# Designing a minibinder against the chemotaxis protein CheW

A loop tyrosine stands out at this site on the chemotaxis protein CheW from Bacillota, a lone aromatic ring among valines, isoleucines and prolines. The surface spans strands, loops and part of a helix, and includes several charged residues.

Target sequence: MEASIFTKQFVIFKLDNEEYGIDILRVKEIKEMMSITRIPKAAHYVRGVINLRGEVIPVIDLRKRFNLDEGNEDDNTRIIIVSVDDIVVGLIADYSSEVVEISSNAIEEAPDGAGTVDRNYISGIGKVGERLIILLDVVKLITNPAA

Starting binder sequence: NRRRVRRLFRRISRRNRRNIQRAFRRQMRLFEFGHLAGMTLRELIRVIVREILGPAGFSEEFIEEMVDAIVDLLETEDEDDFLRIR

The two are predicted to dock like this:
């Protein structure tokens, strides 16, 4: 008798043609695009801050963070509000509307040989049918910004 | 130094004070991790204070007075002293 197989839930989002996942326990909410106040001297991938119900939250442009081409923002663009300890940031993504369960035995280590996303920020690759989902390590993304 | 910040905090709502302190704690962590590393501490505090007090109708003169008081406190005392001011 076996089975220490477990499932984890991930909020799914897109950047270009690739799907990414964030542990749902790290996600506070998902917002449509809203006014972002610029911070002119922050890191190039920090779009600025938003005021969400009186809370001032920095917003990271994930395309710039991952050195992807600039995309066009549209009605599908989302700000994913994530929390790590007492740190709260928003992440801009091309699209997000889905939560997916992924079995622990369907999660593999990210391969070597960097693609467009630094593997240091990837906790694994999840397989859901024929979909490959790049699982982000949000903790490292926030706490370890320099390579 | 704590006195000056406390005096200015009495001129704003309790909600605005808490929002400033919360934003400082959160953004200072990002500052320490390098996301905001091109900013000076004063510039960071100014963004926080202006984003909260500007929409509440406070003048730029008052905002800068608050910024000066907070920066002065943080340069002479620690962050916990600032975060505990009522």

The 86-residue binder meets CheW with helix 2, helix 3 and the loop between them. At each step, mutations chosen by a script are made in the best design so far, the incumbent, and judged against it. Nothing here is measured: all structures and effects on binding are computed.

Step 1. N19E/V47L, with one mutation in each interface helix, lowers predicted affinity and is dropped. In the incumbent, Asn19 hydrogen-bonds to the backbone of CheW Gly54, and Val47 rests on the target's Ile39 and Val49. The mutant cannot be placed reliably on CheW, so its contacts are unknown, and neither mutation can be blamed alone.

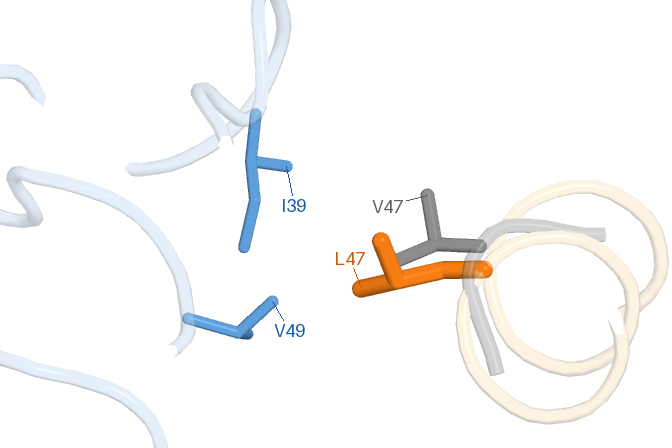
V47L is shown with the old side chain in gray, the new one in orange, and CheW Ile39 and Val49 in blue. Dashes in these pictures mark polar contacts in a single prediction; only those that persist from model to model count as bonds in the text.

Step 2. R26Q, in helix 2, outperforms the starting design in silico and becomes the incumbent. Arginine forms a salt bridge with CheW Glu55, whereas glutamine hydrogen-bonds to the backbone of CheW Asp86. A shorter, neutral side chain may fit better here, even though the binder's Arg15 loses its bond to the target backbone at Arg53.

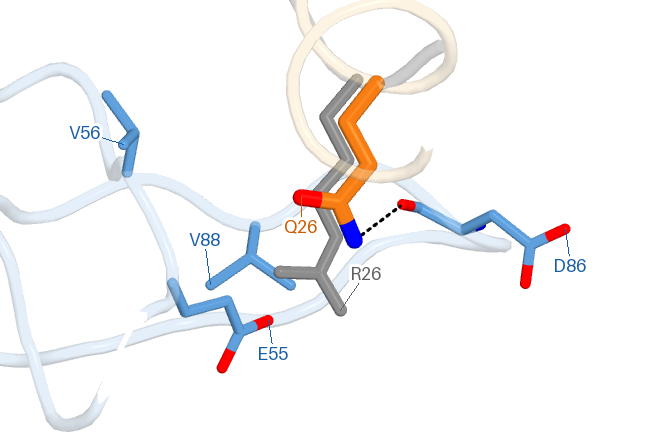
R26Q is shown with CheW Glu55, Val56, Asp86 and Val88.

Step 3. With L36F in the connecting loop, predicted binding is improved, and the mutation is kept. Leucine only grazes the target's Ala42 and Val46, while phenylalanine lies against its Pro58. The larger, flat ring probably fills this nonpolar space more completely.

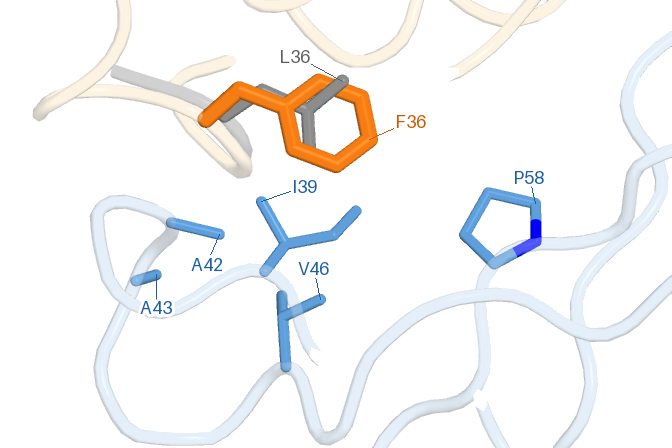
L36F appears among CheW Ile39, Ala42, Ala43, Val46 and Pro58.

Step 4. F33I, late in helix 2, is predicted to destabilize the complex, so Phe33 stays. Both side chains touch CheW Thr143 and Pro145, which leaves the result unexplained locally. Elsewhere, binder Asn19 loses its hydrogen bond to target Gly54, and binder Arg29 its salt bridge to target Asp85. Isoleucine branches close to the backbone and may shift the helix.

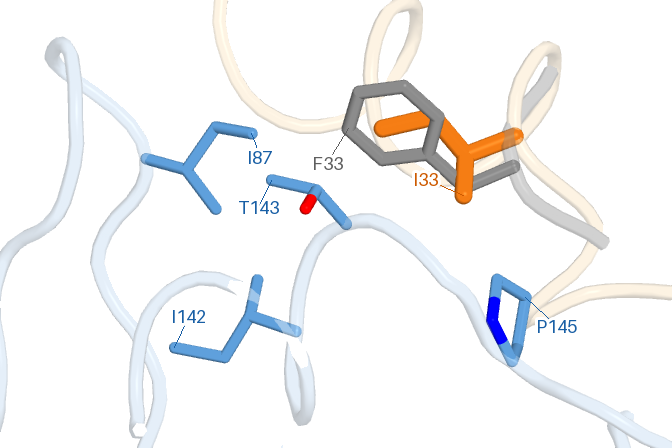
F33I is drawn with CheW Ile87, Ile142, Thr143 and Pro145.

Step 5. E43D, in helix 3, leaves predicted binding essentially unchanged and is not adopted. Glutamate both lies against CheW Lys41 and pairs with its charge. Aspartate, one methylene shorter, retains only the salt bridge, suggesting that the extra packing adds little.

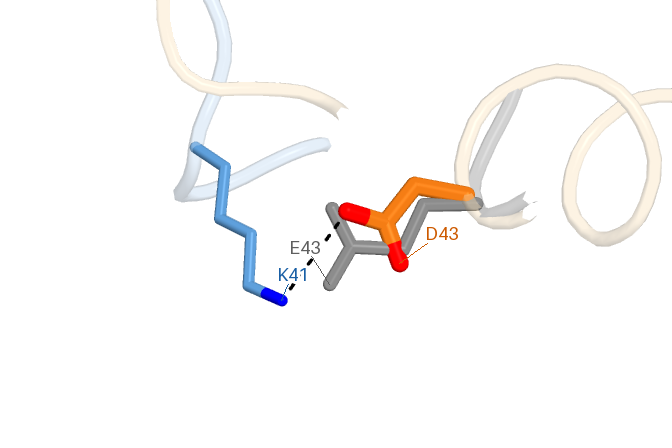
E43D is shown beside CheW Lys41.

Step 6. Q26S gives a higher predicted affinity and is carried forward. Glutamine touches CheW Asp86 and bonds to its backbone; serine instead sits against the target's Ile87 and bonds to the backbone of its Val88. The binder's Arg25 and Phe33 gain packing on CheW Asp86 and Ile142, respectively, although its Arg29 loses the salt bridge to CheW Asp85. The progression from arginine through glutamine to serine suggests that a small polar residue lets helix 2 settle against this strand.

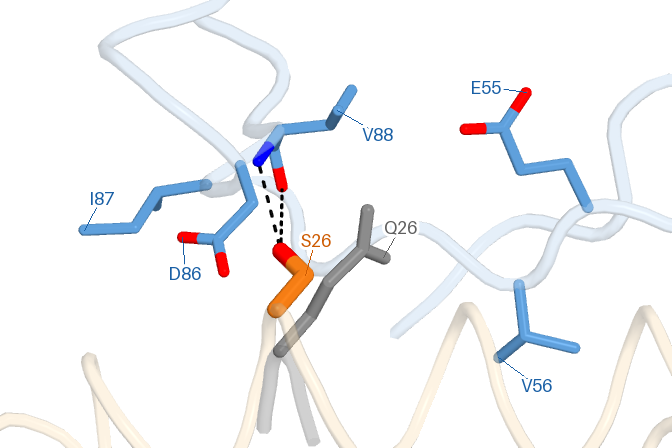
Q26S appears with CheW Glu55, Val56, Asp86, Ile87 and Val88.

Step 7. E51G, in helix 3, underperforms in silico and is set aside. Glutamate hydrogen-bonds to CheW Thr37 and lies across the target's Val49, Asn51 and Val56. Glycine keeps only the bond from its backbone to CheW Asn51, and binder Phe36 loses contact with target Ala42. The uncompensated loss of side-chain contacts is a likely cause.

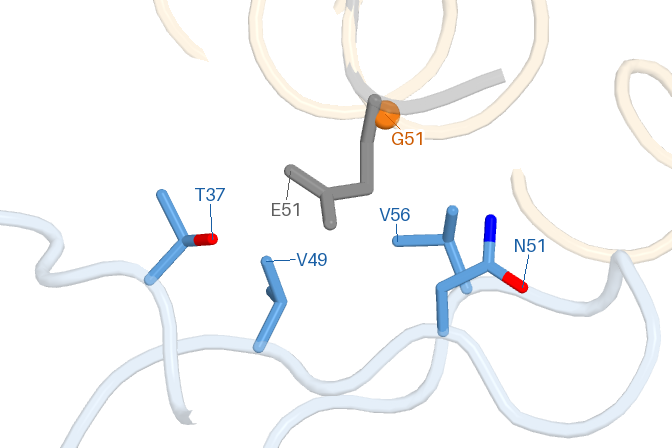
E51G is drawn with CheW Thr37, Val49, Asn51 and Val56.

Step 8. E43D, now in the design bearing Ser26, has about the same predicted affinity as the incumbent, which stands. The salt bridge to CheW Lys41 again survives without the packing. Binder Phe36 also parts from target Ala42, so that contact appears to matter little by itself.

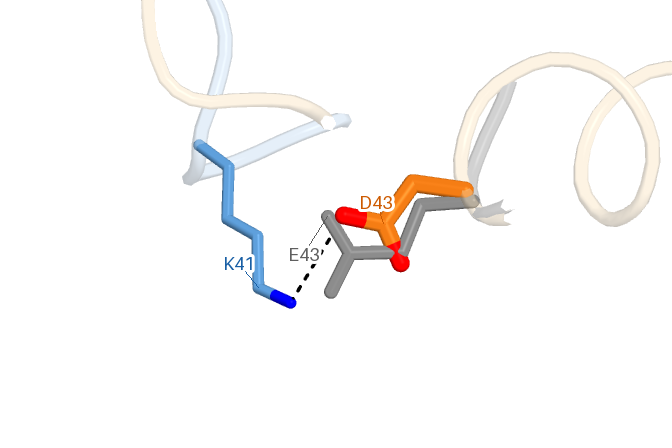
E43D is drawn next to CheW Lys41.

Step 9. With the loop mutation H35L, predicted binding is sharply reduced, and histidine is retained. His35 nestles against CheW Tyr45, Ile142 and Pro145, hydrogen-bonding to the tyrosine and to the isoleucine's backbone. Leucine preserves a main-chain bond to target Ala43 and touches the target's Tyr45, Val46, Pro58 and Ile60, but its side chain cannot hydrogen-bond. Binder Phe33 also leaves CheW Ile142. Nonpolar contact alone seems insufficient in this pocket.

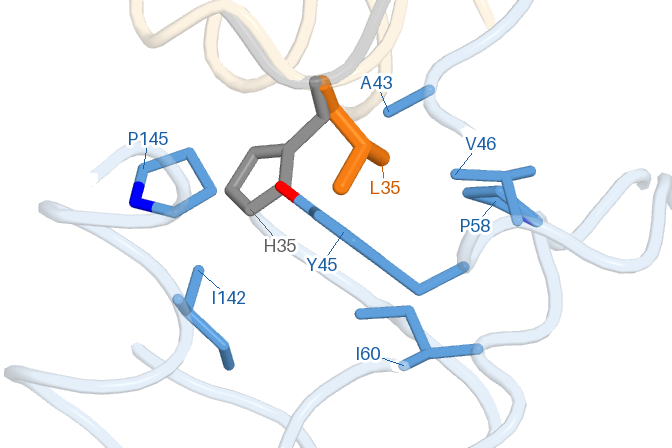
H35L is shown among CheW Ala43, Tyr45, Val46, Pro58, Ile60, Ile142 and Pro145.

Step 10. H35R is far less likely to bind, by the model, and is discarded. Arginine bonds to the target backbone at Leu141, Ile142 and Asn144, but gives up histidine's hydrogen bond to CheW Tyr45 and brings a positive charge near CheW Arg65. The binder's Phe33, Phe36 and Glu43 all lose packing as well. Repulsion and the absence of a ring plausibly outweigh the new bonds.

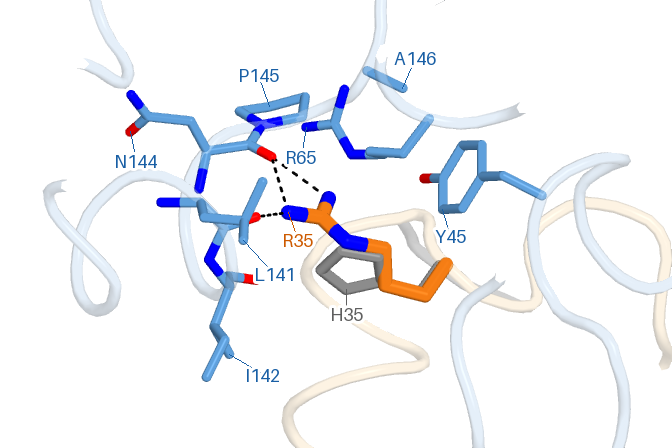
H35R appears with CheW residues including Tyr45, Arg65, Leu141, Ile142 and Asn144.

Step 11. R15H, in helix 2, performs on a par with the incumbent in silico and is not kept. Arginine hydrogen-bonds to the backbone of CheW Arg53, a residue that histidine scarcely reaches, and binder Arg25 loses its salt bridge to target Asp86. Neither interaction appears decisive.

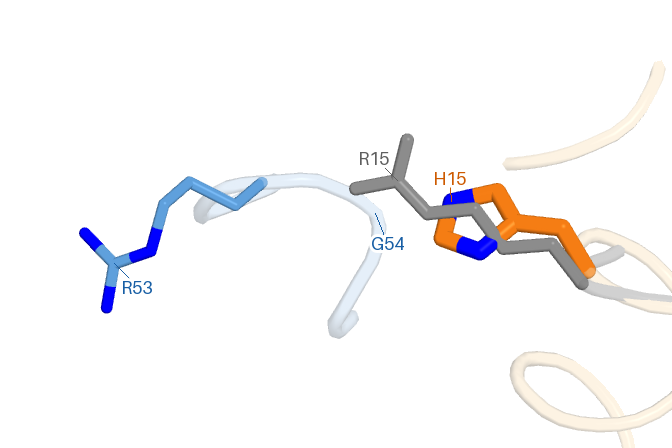
R15H is shown with CheW Arg53 and Gly54.

Step 12. For F36I, in the loop, predicted affinity is much lower, so Phe36 remains. Its ring contacts CheW Ala42 and Pro58, whereas the isoleucine variant has no dependable modelled arrangement to inspect. Since leucine also trails phenylalanine, the position seems to favor a broad aromatic side chain over a smaller aliphatic one.

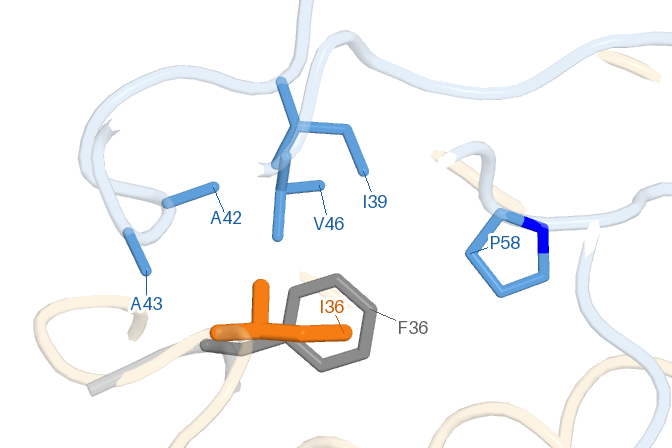
F36I is drawn among CheW Ile39, Ala42, Ala43, Val46 and Pro58.

Step 13. Q27F/E51G, spanning helices 2 and 3, is predicted to stabilize the complex, and both mutations enter the incumbent. Gln27 bonds to the backbone of CheW Val56 and touches its Pro58; Phe27 covers the target's Val49, Val56, Ile57 and Pro58. Gly51 again keeps only its backbone bond, and binder Arg22 gains a salt bridge to target Glu55. Because E51G alone underperforms in step 7, the gain probably comes from Phe27, whose ring takes over the valines that Glu51 vacates. Whether glycine helps by making room is unknown, as Q27F is not tried alone.

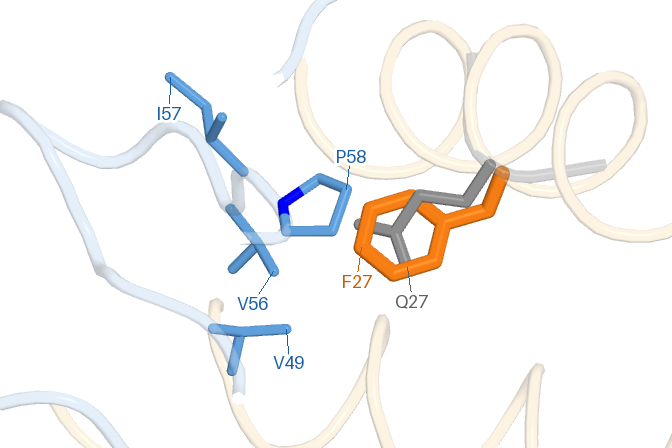
Q27F is shown with CheW Val49, Val56, Ile57 and Pro58.

Step 14. A23Q, in helix 2, reduces predicted binding and is dropped. Alanine lightly brushes CheW Val56. Glutamine reaches the target's Glu55, but binder Phe27, one helical turn away, loses contact with target Ile57. The added bulk may disturb the seating of that ring.

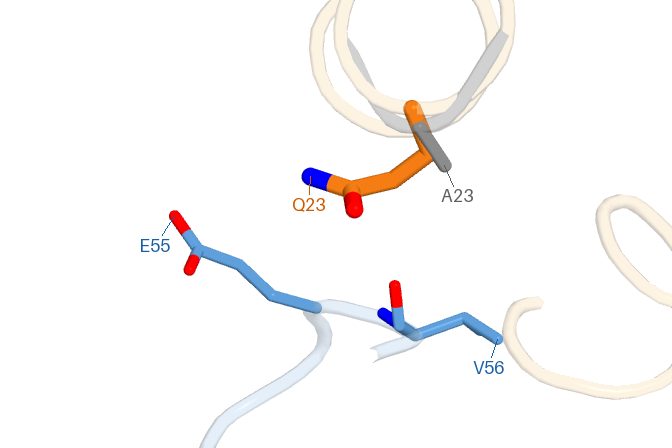
A23Q appears beside CheW Glu55 and Val56.

Step 15. The loop pair H35Y/A37P is about as likely to bind as the incumbent, by the model, and is not adopted. Tyrosine lacks histidine's hydrogen bond to CheW Tyr45 but preserves its other contacts and adds the target's Val46 and Ile60. Pro37 meets CheW Ala42 and Ala43, where alanine has no lasting contact. Binder Phe33 gains target Pro145, while binder Phe36 and Met39 lose target Pro58 and Ala42, respectively. At least alongside Pro37, another hydrogen-bonding ring seems acceptable at position 35.

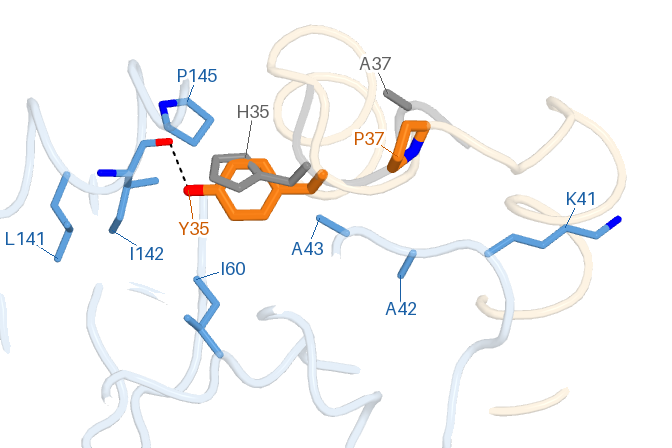
H35Y/A37P is drawn with CheW residues including Ala42, Ala43, Ile60, Ile142 and Pro145.

Step 16. With A37P alone, predicted affinity is about unchanged, and Ala37 stays. Proline again adds packing against CheW Ala42 and Ala43 while binder Phe36 loses target Pro58, perhaps an even exchange. This suggests that H35Y is also roughly neutral in the preceding pair.

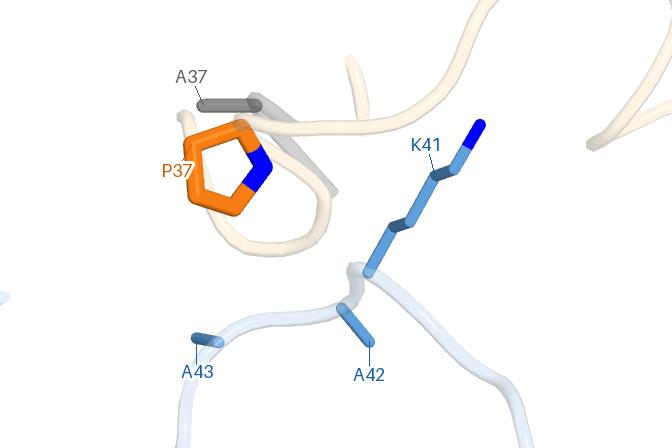
A37P is shown with CheW Lys41, Ala42 and Ala43.

Step 17. L44I, in helix 3, matches the incumbent in silico and is not carried forward. Neither side chain makes persistent contact with CheW, which may explain the tolerance. Binder Phe27 loses target Ile57 here too, so that loss alone is unlikely to account for step 14.

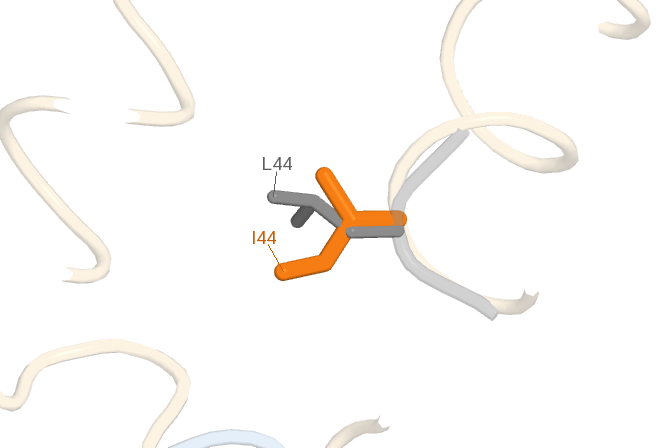
L44I is shown with no CheW residue near enough to draw.

Step 18. F33L is predicted neither to stabilize nor to destabilize the complex appreciably, and the incumbent stands. Phenylalanine lies against CheW Ile87 and Thr143, and leucine against CheW Ile142 and Thr143. A ring therefore seems unnecessary in this part of helix 2, and the contrast with isoleucine points to where the side chain branches.

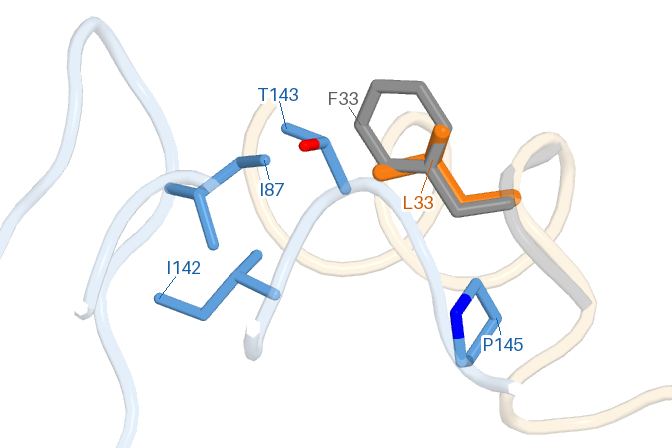
F33L appears with CheW Ile87, Ile142, Thr143 and Pro145.

The best design overall is the incumbent from step 13, which carries R26S/Q27F/L36F/E51G relative to the start. It far outperforms the starting design in silico, and its interface is predicted with confidence.

Final binder sequence: NRRRVRRLFRRISRRNRRNIQRAFRSFMRLFEFGHFAGMTLRELIRVIVRGILGPAGFSEEFIEEMVDAIVDLLETEDEDDFLRIR

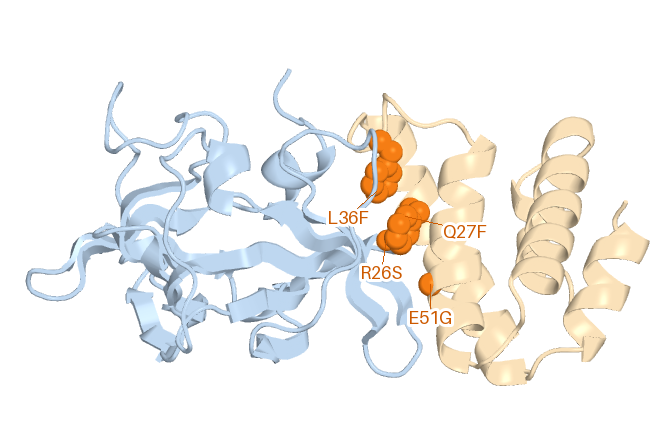
The final complex shows CheW in pale blue and the binder in pale orange, with side chains that differ from the start as orange spheres.

The predictions favor a binder that covers CheW's nonpolar surface around Val49, Val56 and Pro58, with phenylalanines at binder positions 27 and 36. Position 35 calls for a ring that can hydrogen-bond to the backbone of target Ile142 while lying against target Tyr45: histidine, or apparently tyrosine. Position 26 does best with a small polar serine, position 23 with alanine, and position 33 with phenylalanine or leucine. The binder's Leu30, Met39, Val47 and Ile52 complete the modelled packing, though none is tested alone, and either acidic residue at position 43 pairs with CheW Lys41.

The largest predicted penalties come from leucine or arginine at binder position 35 and isoleucine at 36. The model also disfavors isoleucine at 33, glutamine at 23, and removal of the Glu51 side chain unless Phe27 is present to cover the neighboring CheW valines.